Changes to a nanobody modelled against a Paracoccaceae glyoxalase-related protein

Target, a glyoxalase-related protein domain-containing protein from Paracoccaceae: MTALAEAKAQARALRRALADQGRAISHAQALELVARQEGARDWNTLHARLAGAAPPPWSLGQRVSGRYLGQRFTGQLTAMARRGRGHAVTIRLDHPIDTVRFESFSNLRRVLHGVIDGQGLSPRRTSDGAPQLVLRPG

Starting nanobody, numbered sequentially like the target: EVQLVESGGGLVQPGGSLRLSCAASDYISSFFVMGWYRQAPGKGREFVAAILIDGNTKYADSVKGRFTISRDNSKNTVYLQMNSLRAEDTAVYYCAAARRSRGRFDYWGQGTQVTVSS

Predicted structure:
């Protein structure tokens, strides 16, 4: 869970606790209280501070698209874990892709594994310099 | 240019094992695919095994379960472990490499003879 997600969870918990004591506040009011608790002037300031360390925009089960070894794909993000400065991901493809085109053999893939940075790009490259994996939402 | 040098061939009895090596004069991590082909007398060259840049491996049906392709980037070498050898495995084995994901292999070694005989 990211620091931003933790701050939002804190706001939801605070709102529930106050409601249990008969004091209803809005979600926006709870966010402002959490921001002040964290030493920020307002929620926009805390949000900007925490967004600089925000995780990738992905969530498990999300639709994704991209390229793997030069082949376009669509599919579903089925696993994601922090791996050093990036994230290890597993993608289940809607349709298999063939990552090679040689007369003697093929390499059909239905599940992809890779590591991506915050922009959805793998650090590993093909011989032409392109990322081995490019991942996009949707 | 790029040179591929095979070694490890020889004479072996049926059921025996050999390990072939292919040393490259360029970083093997720069190739999209490296692999092994073989050619028996009077036959065309046939695919044996390949290892792709992402680590995936492919095998001809005739060798699956008996042969294993691997690589060691620190030694700049690709290997073919051949177990449970049979007479029909007798051939000259060639290492091959390509920088692209399609077409033909760009680079070929000179080959190493493997003979499986009683």
């Amino acid at each position: 869970m990211t620091a931003l997600a933790e701050a939002k969870a804190q706001a939801r918990a605070l709102r529930r606790a106050l409601a249990d004591q008969g004091r209803a506040i809005s979600h926006a009011q709870a966010l402002e209280l959490v921001a002040r608790q964290e030493g920020a002037r307002d929620w926009n300031t805390l949000h900007a501070r925490l967004a600089g360390a925000a995780p990738p925009p992905w969530s498990l089960g999300q639709r994704v698209s991209g390229r793997y070894l030069g082949q376009r794909f669509t599919g579903q993000l089925t696993a994601m874990a922090r791996r050093g400065r990036g994230h290890a991901v597993t993608i289940r493809l809607d349709h298999p892709i063939d990552t090679v085109r040689f007369e003697s053999f093929s390499n059909l893939r239905r599940v992809l594994h890779g590591v991506i940075d915050g922009q959805g790009l793998s650090p590993r490259r093909t011989s032409d310099g392109a990322p081995q994996l490019v991942l996009r939402p949707g | 240019e790029v040179q591929l040098v095979e070694s490890g061939g020889g004479l072996v009895q049926p059921g025996g094992s050999l390990r072939l090596s292919c040393a490259a004069s360029d970083y093997i991590s720069s190739f999209f695919v490296m692999g092994w082909y073989r050619q028996a007398p009077g036959k065309g060259r046939e695919f044996v095994a390949a290892i792709l840049i992402d680590g995936n491996t492919k095998y001809a049906d005739s060798v699956k379960g008996r042969f294993t392709i691997s690589r060691d980037n620190s030694k700049n070498t690709v290997y073919l472990q051949m177990n449970s050898l049979r007479a029909e495995d007798t051939a000259v084995y060639y290492c091959a490499a390509a920088r692209r994901s399609r077409g033909r292999f760009d680079y070929w070694g000179q080959g190493t003879q493997v003979t499986v005989s009683s």

All structures and binding effects described here were computed, and none was tested experimentally.

Trial 1. With phenylalanine in place of the binder's Leu52 (CDR2) and methionine in place of Arg104 (CDR3), the modelled interaction got stronger. The ring kept leucine's contacts with target Val100 and Asn107 and also reached target Phe105, while position 104 still only grazed target Phe102. Binder Asp54 and Asn56 gained hydrogen bonds to target Asn107, although Asp54 left target Tyr68. Neither change could be credited alone, and both entered the template, the best design so far.

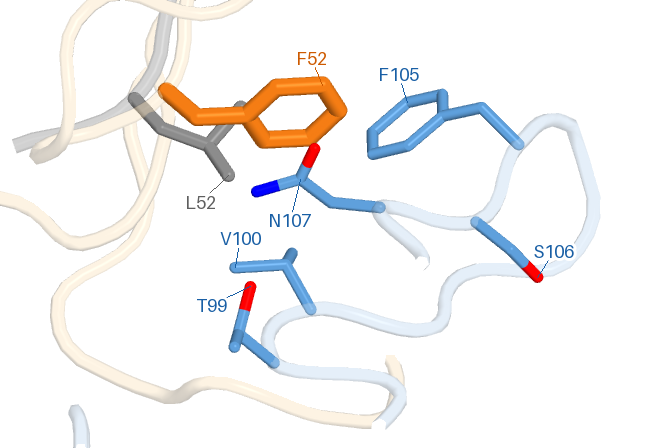
Phenylalanine (orange, new) in place of Leu52 (gray, old), with target Val100, Phe105 and Asn107 (blue). Dashes in these pictures mark polar contacts in a single prediction; the text goes by what most predictions agree on, which may be fewer bonds.

Trial 2. Histidine in place of Asp54 and tyrosine in place of Asn56, both in CDR2, had a strongly negative predicted effect. The complex could not be modelled reliably, so the new contacts were unknown. Both original residues had hydrogen-bonded to target Asn107, and Asp54 had formed a salt bridge with target Arg109, which histidine could not reproduce. The template stayed.

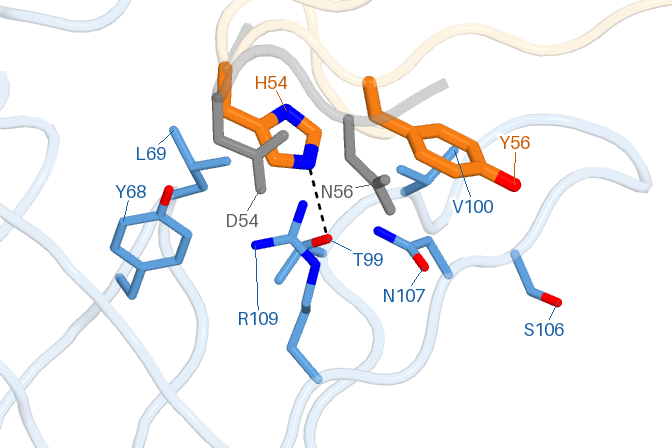
Histidine in place of Asp54 and tyrosine in place of Asn56, with target Tyr68, Asn107 and Arg109.

Trial 3. Tyrosine in place of Gly103 in CDR3 was expected to reduce affinity sharply, and gave no dependable binding geometry. Glycine had made a backbone-to-backbone hydrogen bond with target Arg101. Its small size and flexibility may have allowed that close approach. The change was dropped.

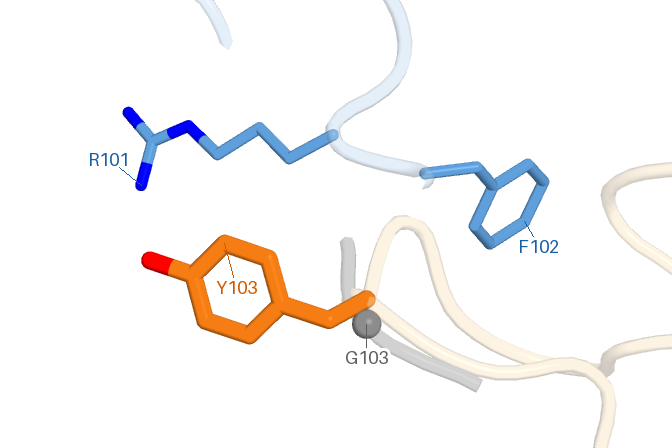
Tyrosine in place of Gly103, with target Arg101 and Phe102.

Trial 4. With tyrosine in place of the binder's Phe52, the modelled interaction became much weaker, and the nanobody's placement was uncertain. Phenylalanine had rested against target Val100, Phe105 and Asn107. Tyrosine added only a hydroxyl, which probably lacked either room or a hydrogen-bond partner on this largely nonpolar patch. The template was unchanged.

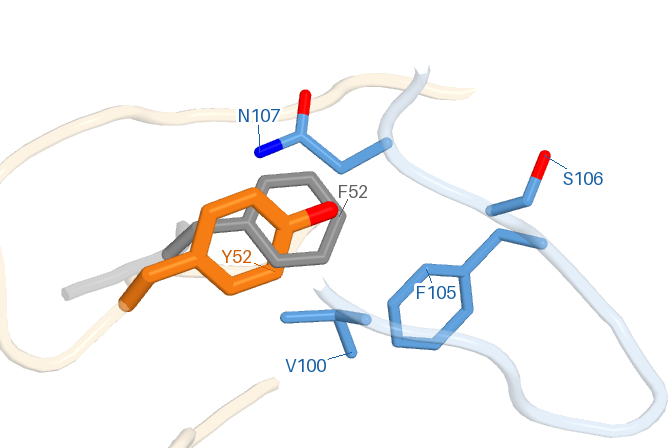
Tyrosine in place of Phe52, with target Val100, Phe105 and Asn107.

Trial 5. Isoleucine in place of the binder's Phe52 was expected to enhance affinity. It held on to target Val100 and Asn107 but gave up target Phe105. Binder Asp54 recovered its hydrogen bond and packing with target Tyr68, and framework Tyr37 its packing with target Ser104, though some contacts elsewhere disappeared. A compact hydrophobe may have let its neighbours sit better. This design became the template.

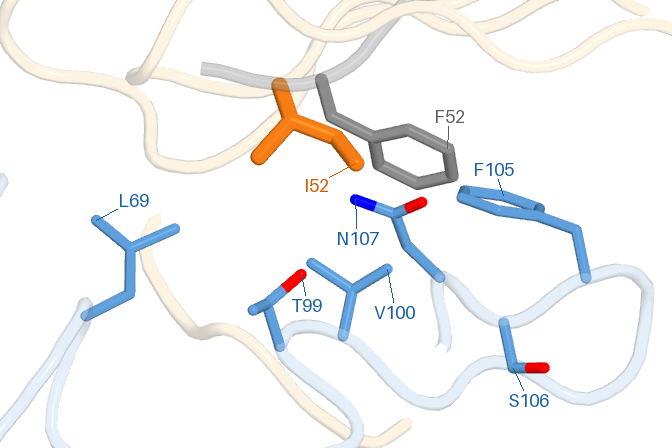
Isoleucine in place of Phe52, with target Val100, Phe105 and Asn107.

Trial 6. For methionine in place of Phe31 (CDR1) with aspartate in place of Ile53 (CDR2), the predicted effect was strongly negative. Position 31 hardly met target Ser127 in either form. Aspartate kept isoleucine's contact with target Thr126 and added hydrogen bonds to Ser127, but binder Phe32 lost Thr126 and binder Arg99 lost its backbone bond to Ser127. The new bonds may have displaced existing contacts while partly burying a charge. Neither change was kept.

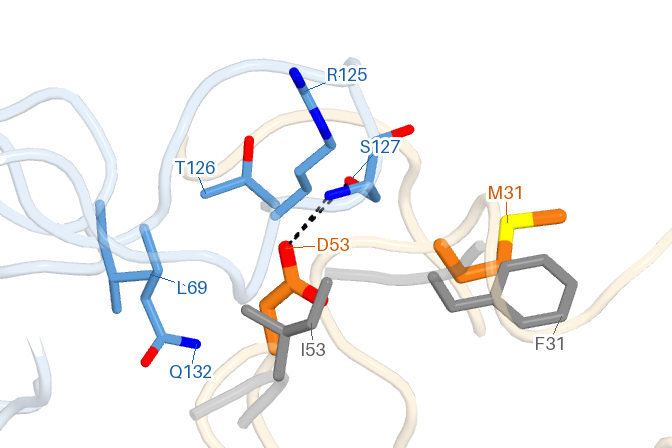
Aspartate in place of Ile53 and methionine in place of Phe31, with target Thr126 and Ser127.

Trial 7. Phenylalanine in place of Asn56 in CDR2 strengthened the modelled interaction. In this template, asparagine had only brushed target Asn107 and Arg109. The ring lay against Arg109, plausibly because an aromatic face suits arginine's flat, charged end. The gain came even though framework Arg71 moved near the like charge of target Arg124. Phe56 was carried forward.

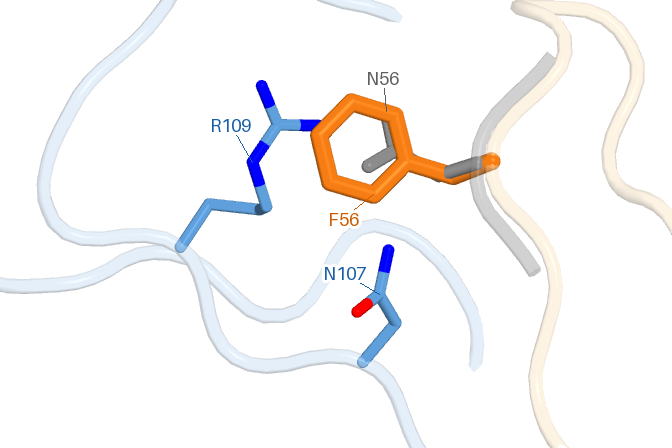
Phenylalanine in place of Asn56, with target Asn107 and Arg109.

Trial 8. Arginine in place of the binder's Gly103 weakened the modelled interaction. Its backbone bonded to target Glu103 instead of Arg101, and it leaned against that glutamate. Neighbouring CDR3 residues gained backbone bonds, but binder Phe32 lost target Val100 and Thr126, and binder Val33 lost target Phe105. Accommodating a side chain apparently shifted the loop at the expense of CDR1 packing. Glycine was retained.

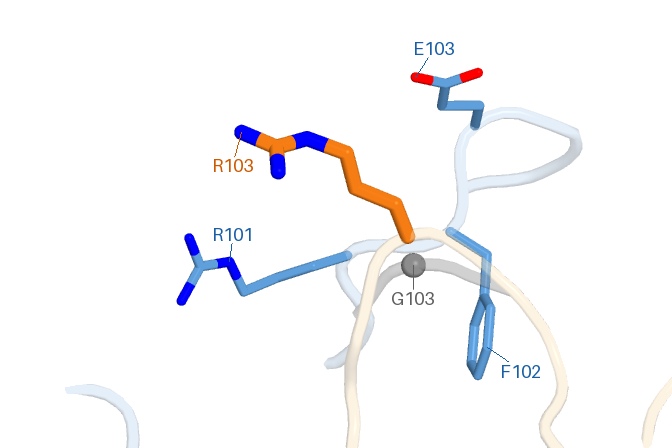
Arginine in place of Gly103, with target Arg101, Phe102 and Glu103.

Trial 9. Asparagine in place of Ser101 and glycine in place of Arg102, both in CDR3, left predicted affinity about the same. Like serine, asparagine touched target Val100 and bonded to the backbone of target Arg101, and it also reached the backbone of target Thr99. Glycine forfeited arginine's hydrogen bonds to target Gln71 and Asp98. Gains and losses may have cancelled, and the template stood.

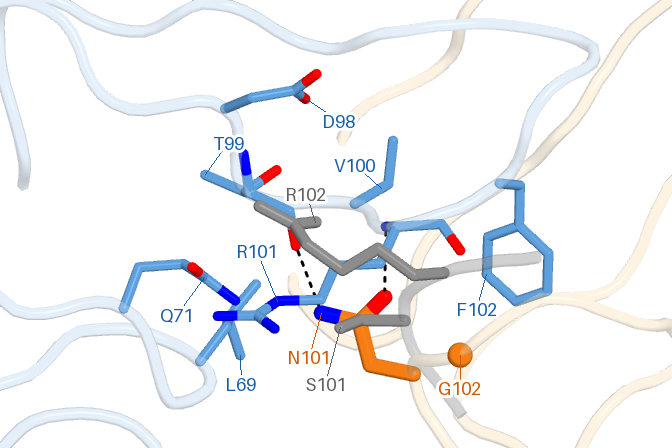
Asparagine in place of Ser101 and glycine in place of Arg102, with target Gln71, Asp98, Thr99 and Arg101.

Trial 10. Isoleucine in place of the binder's Asp54, together with methionine in place of its Arg102, was expected to reduce affinity greatly. No trustworthy arrangement of the complex emerged. Nonpolar side chains could not replace aspartate's links to target Tyr68 and Arg109, or arginine's to target Gln71 and Asp98, but the trial did not separate these losses. Both changes were discarded.

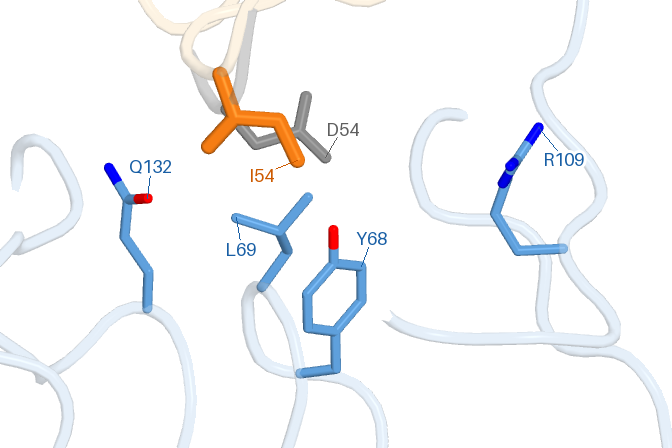
Isoleucine in place of Asp54, with target Tyr68, Leu69 and Arg109.

Trial 11. The predicted effect of valine in place of Gly103 and tryptophan in place of Phe105, both in CDR3, was negative. Valine preserved the backbone bond to target Arg101, and tryptophan still met target Phe102 and Phe105. However, binder Phe32, Val33 and Ser101 lost contact with target Thr126, Phe105 and Val100, respectively. Extra bulk at either position may have nudged the surfaces apart. The template stayed.

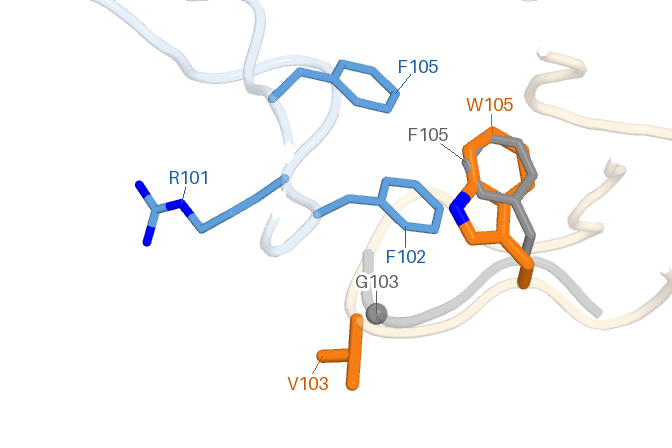
Tryptophan in place of Phe105 and valine in place of Gly103, with target Arg101, Phe102 and Phe105.

Trial 12. With isoleucine in place of the binder's Asp54 on its own, the modelled interaction became far weaker. Contact with target Leu69 survived, but the hydrogen bond to target Tyr68 and the salt bridge with Arg109 did not. New contacts from binder Phe56 and Lys58 to target Asn107 did not compensate. This pointed to the carboxylate as important, and could account for much of trial 10. Asp54 remained.

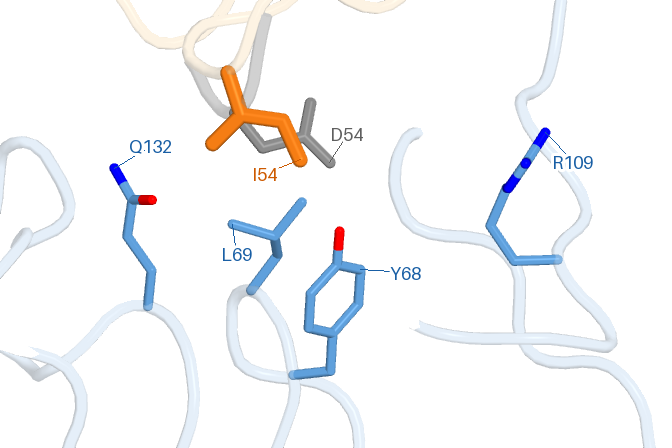
Isoleucine in place of Asp54, with target Tyr68, Leu69 and Arg109.

Trial 13. Tyrosine in place of Ser30 in CDR1 had an essentially neutral predicted effect. Both residues only skimmed target Ser127, suggesting that the position lay too far toward the rim for a larger side chain to help. The change was not adopted.

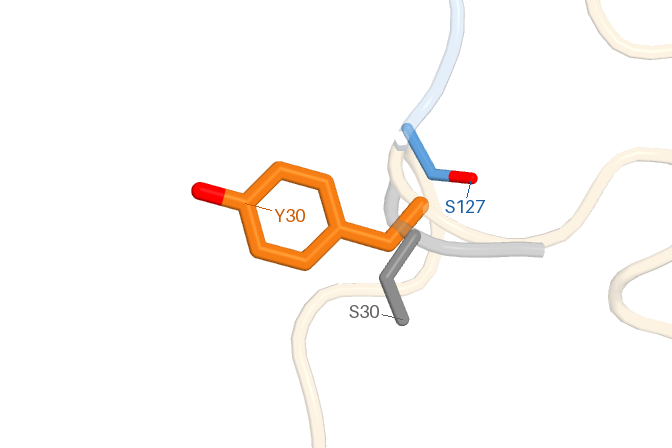
Tyrosine in place of Ser30, with target Ser127.

Trial 14. With threonine in place of Arg100 and methionine in place of Phe105, both in CDR3, the modelled interaction was about as strong as before. Position 100 remained marginal to target Phe102. Methionine kept contact with target Phe105 but not Phe102, and binder Tyr37 lost its hold on target Ser104. The contacts did not explain why these losses were tolerated. The template was kept.

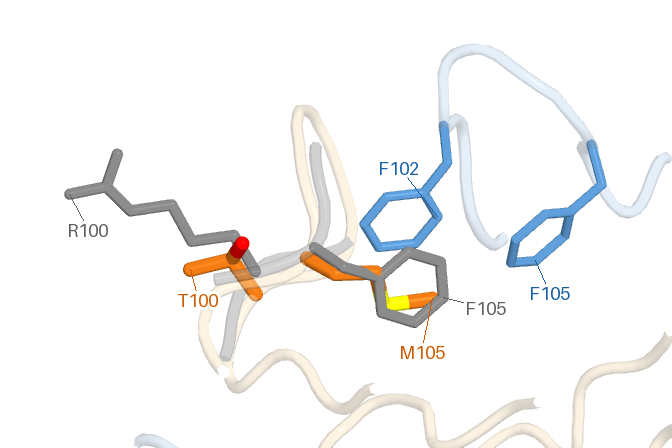
Methionine in place of Phe105 and threonine in place of Arg100, with target Phe102 and Phe105.

Trial 15. Serine in place of Arg99 in CDR3 was expected to leave affinity roughly unchanged. The hydrogen bond to target Ser127 ran through the backbone and persisted, which probably made the side chain dispensable. Binder Phe32 lost target Val100 at no evident cost. The template was unchanged.

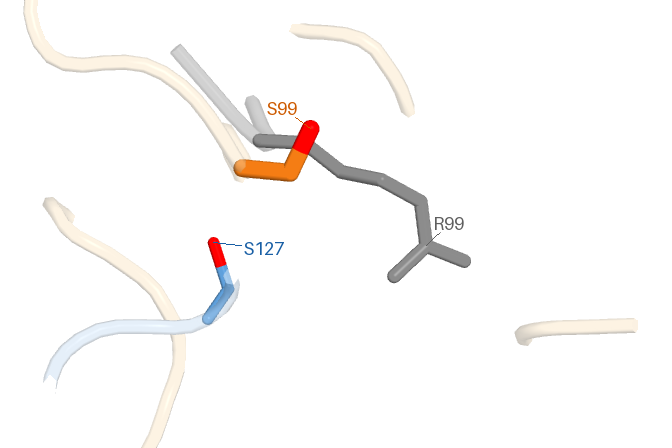
Serine in place of Arg99, with target Ser127.

Trial 16. Leucine in place of Ser101 and glutamate in place of Arg102, both in CDR3, had a large negative predicted effect. Leucine added contact with target Leu69, and glutamate formed a salt bridge with target Arg101 but lacked arginine's bonds to target Gln71 and Asp98. Binder Phe32 lost target Leu69 and Val100, and binder Arg99 lost target Ser127. Leucine may have crowded out Phe32, though its role was not isolated. Neither change was kept.

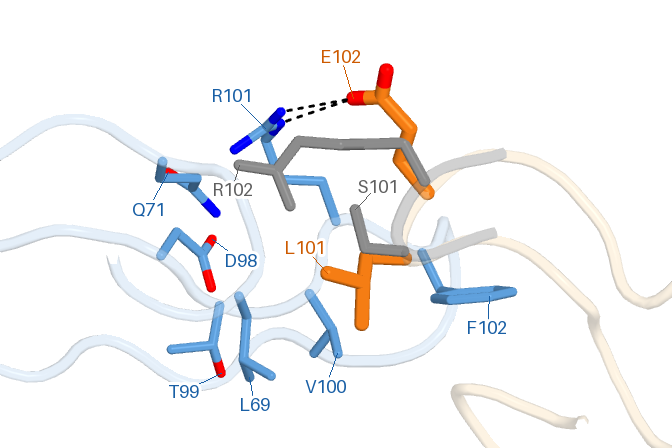
Leucine in place of Ser101 and glutamate in place of Arg102, with target Leu69, Gln71, Asp98 and Arg101.

The best design was the template from trial 7, carrying Ile52, Phe56 and Met104. Its modelled interaction was much stronger than the starting nanobody's, and its interface was predicted with moderate confidence.

Final sequence: EVQLVESGGGLVQPGGSLRLSCAASDYISSFFVMGWYRQAPGKGREFVAAIIIDGFTKYADSVKGRFTISRDNSKNTVYLQMNSLRAEDTAVYYCAAARRSRGMFDYWGQGTQVTVSS

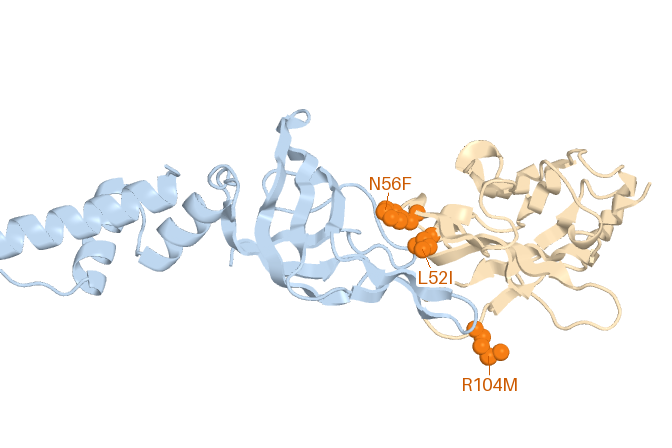
The final complex, with the target pale blue, the binder pale orange and side chains that differ from the start as orange spheres.

Against this target, the predictions favored nonpolar cover for Leu69, Val100, Phe102 and Phe105, supplied by binder Phe32, Val33, Phe47, Ala50, Ile52, Ala98 and Phe105. At binder position 52, isoleucine did better than phenylalanine, and tyrosine did much worse. Around target Arg109, they favored an aspartate at binder position 54, which also bonded to target Tyr68, and a phenylalanine at 56. In CDR3 they favored glycine at 103, whose backbone paired with target Arg101, while binder positions 30, 99 and 100 appeared permissive.

The predictions argued against removing the carboxylate at 54, adding a side chain at 103, or disturbing Phe32 to gain contacts nearby. New hydrogen bonds and salt bridges did not rescue designs that gave up that established packing.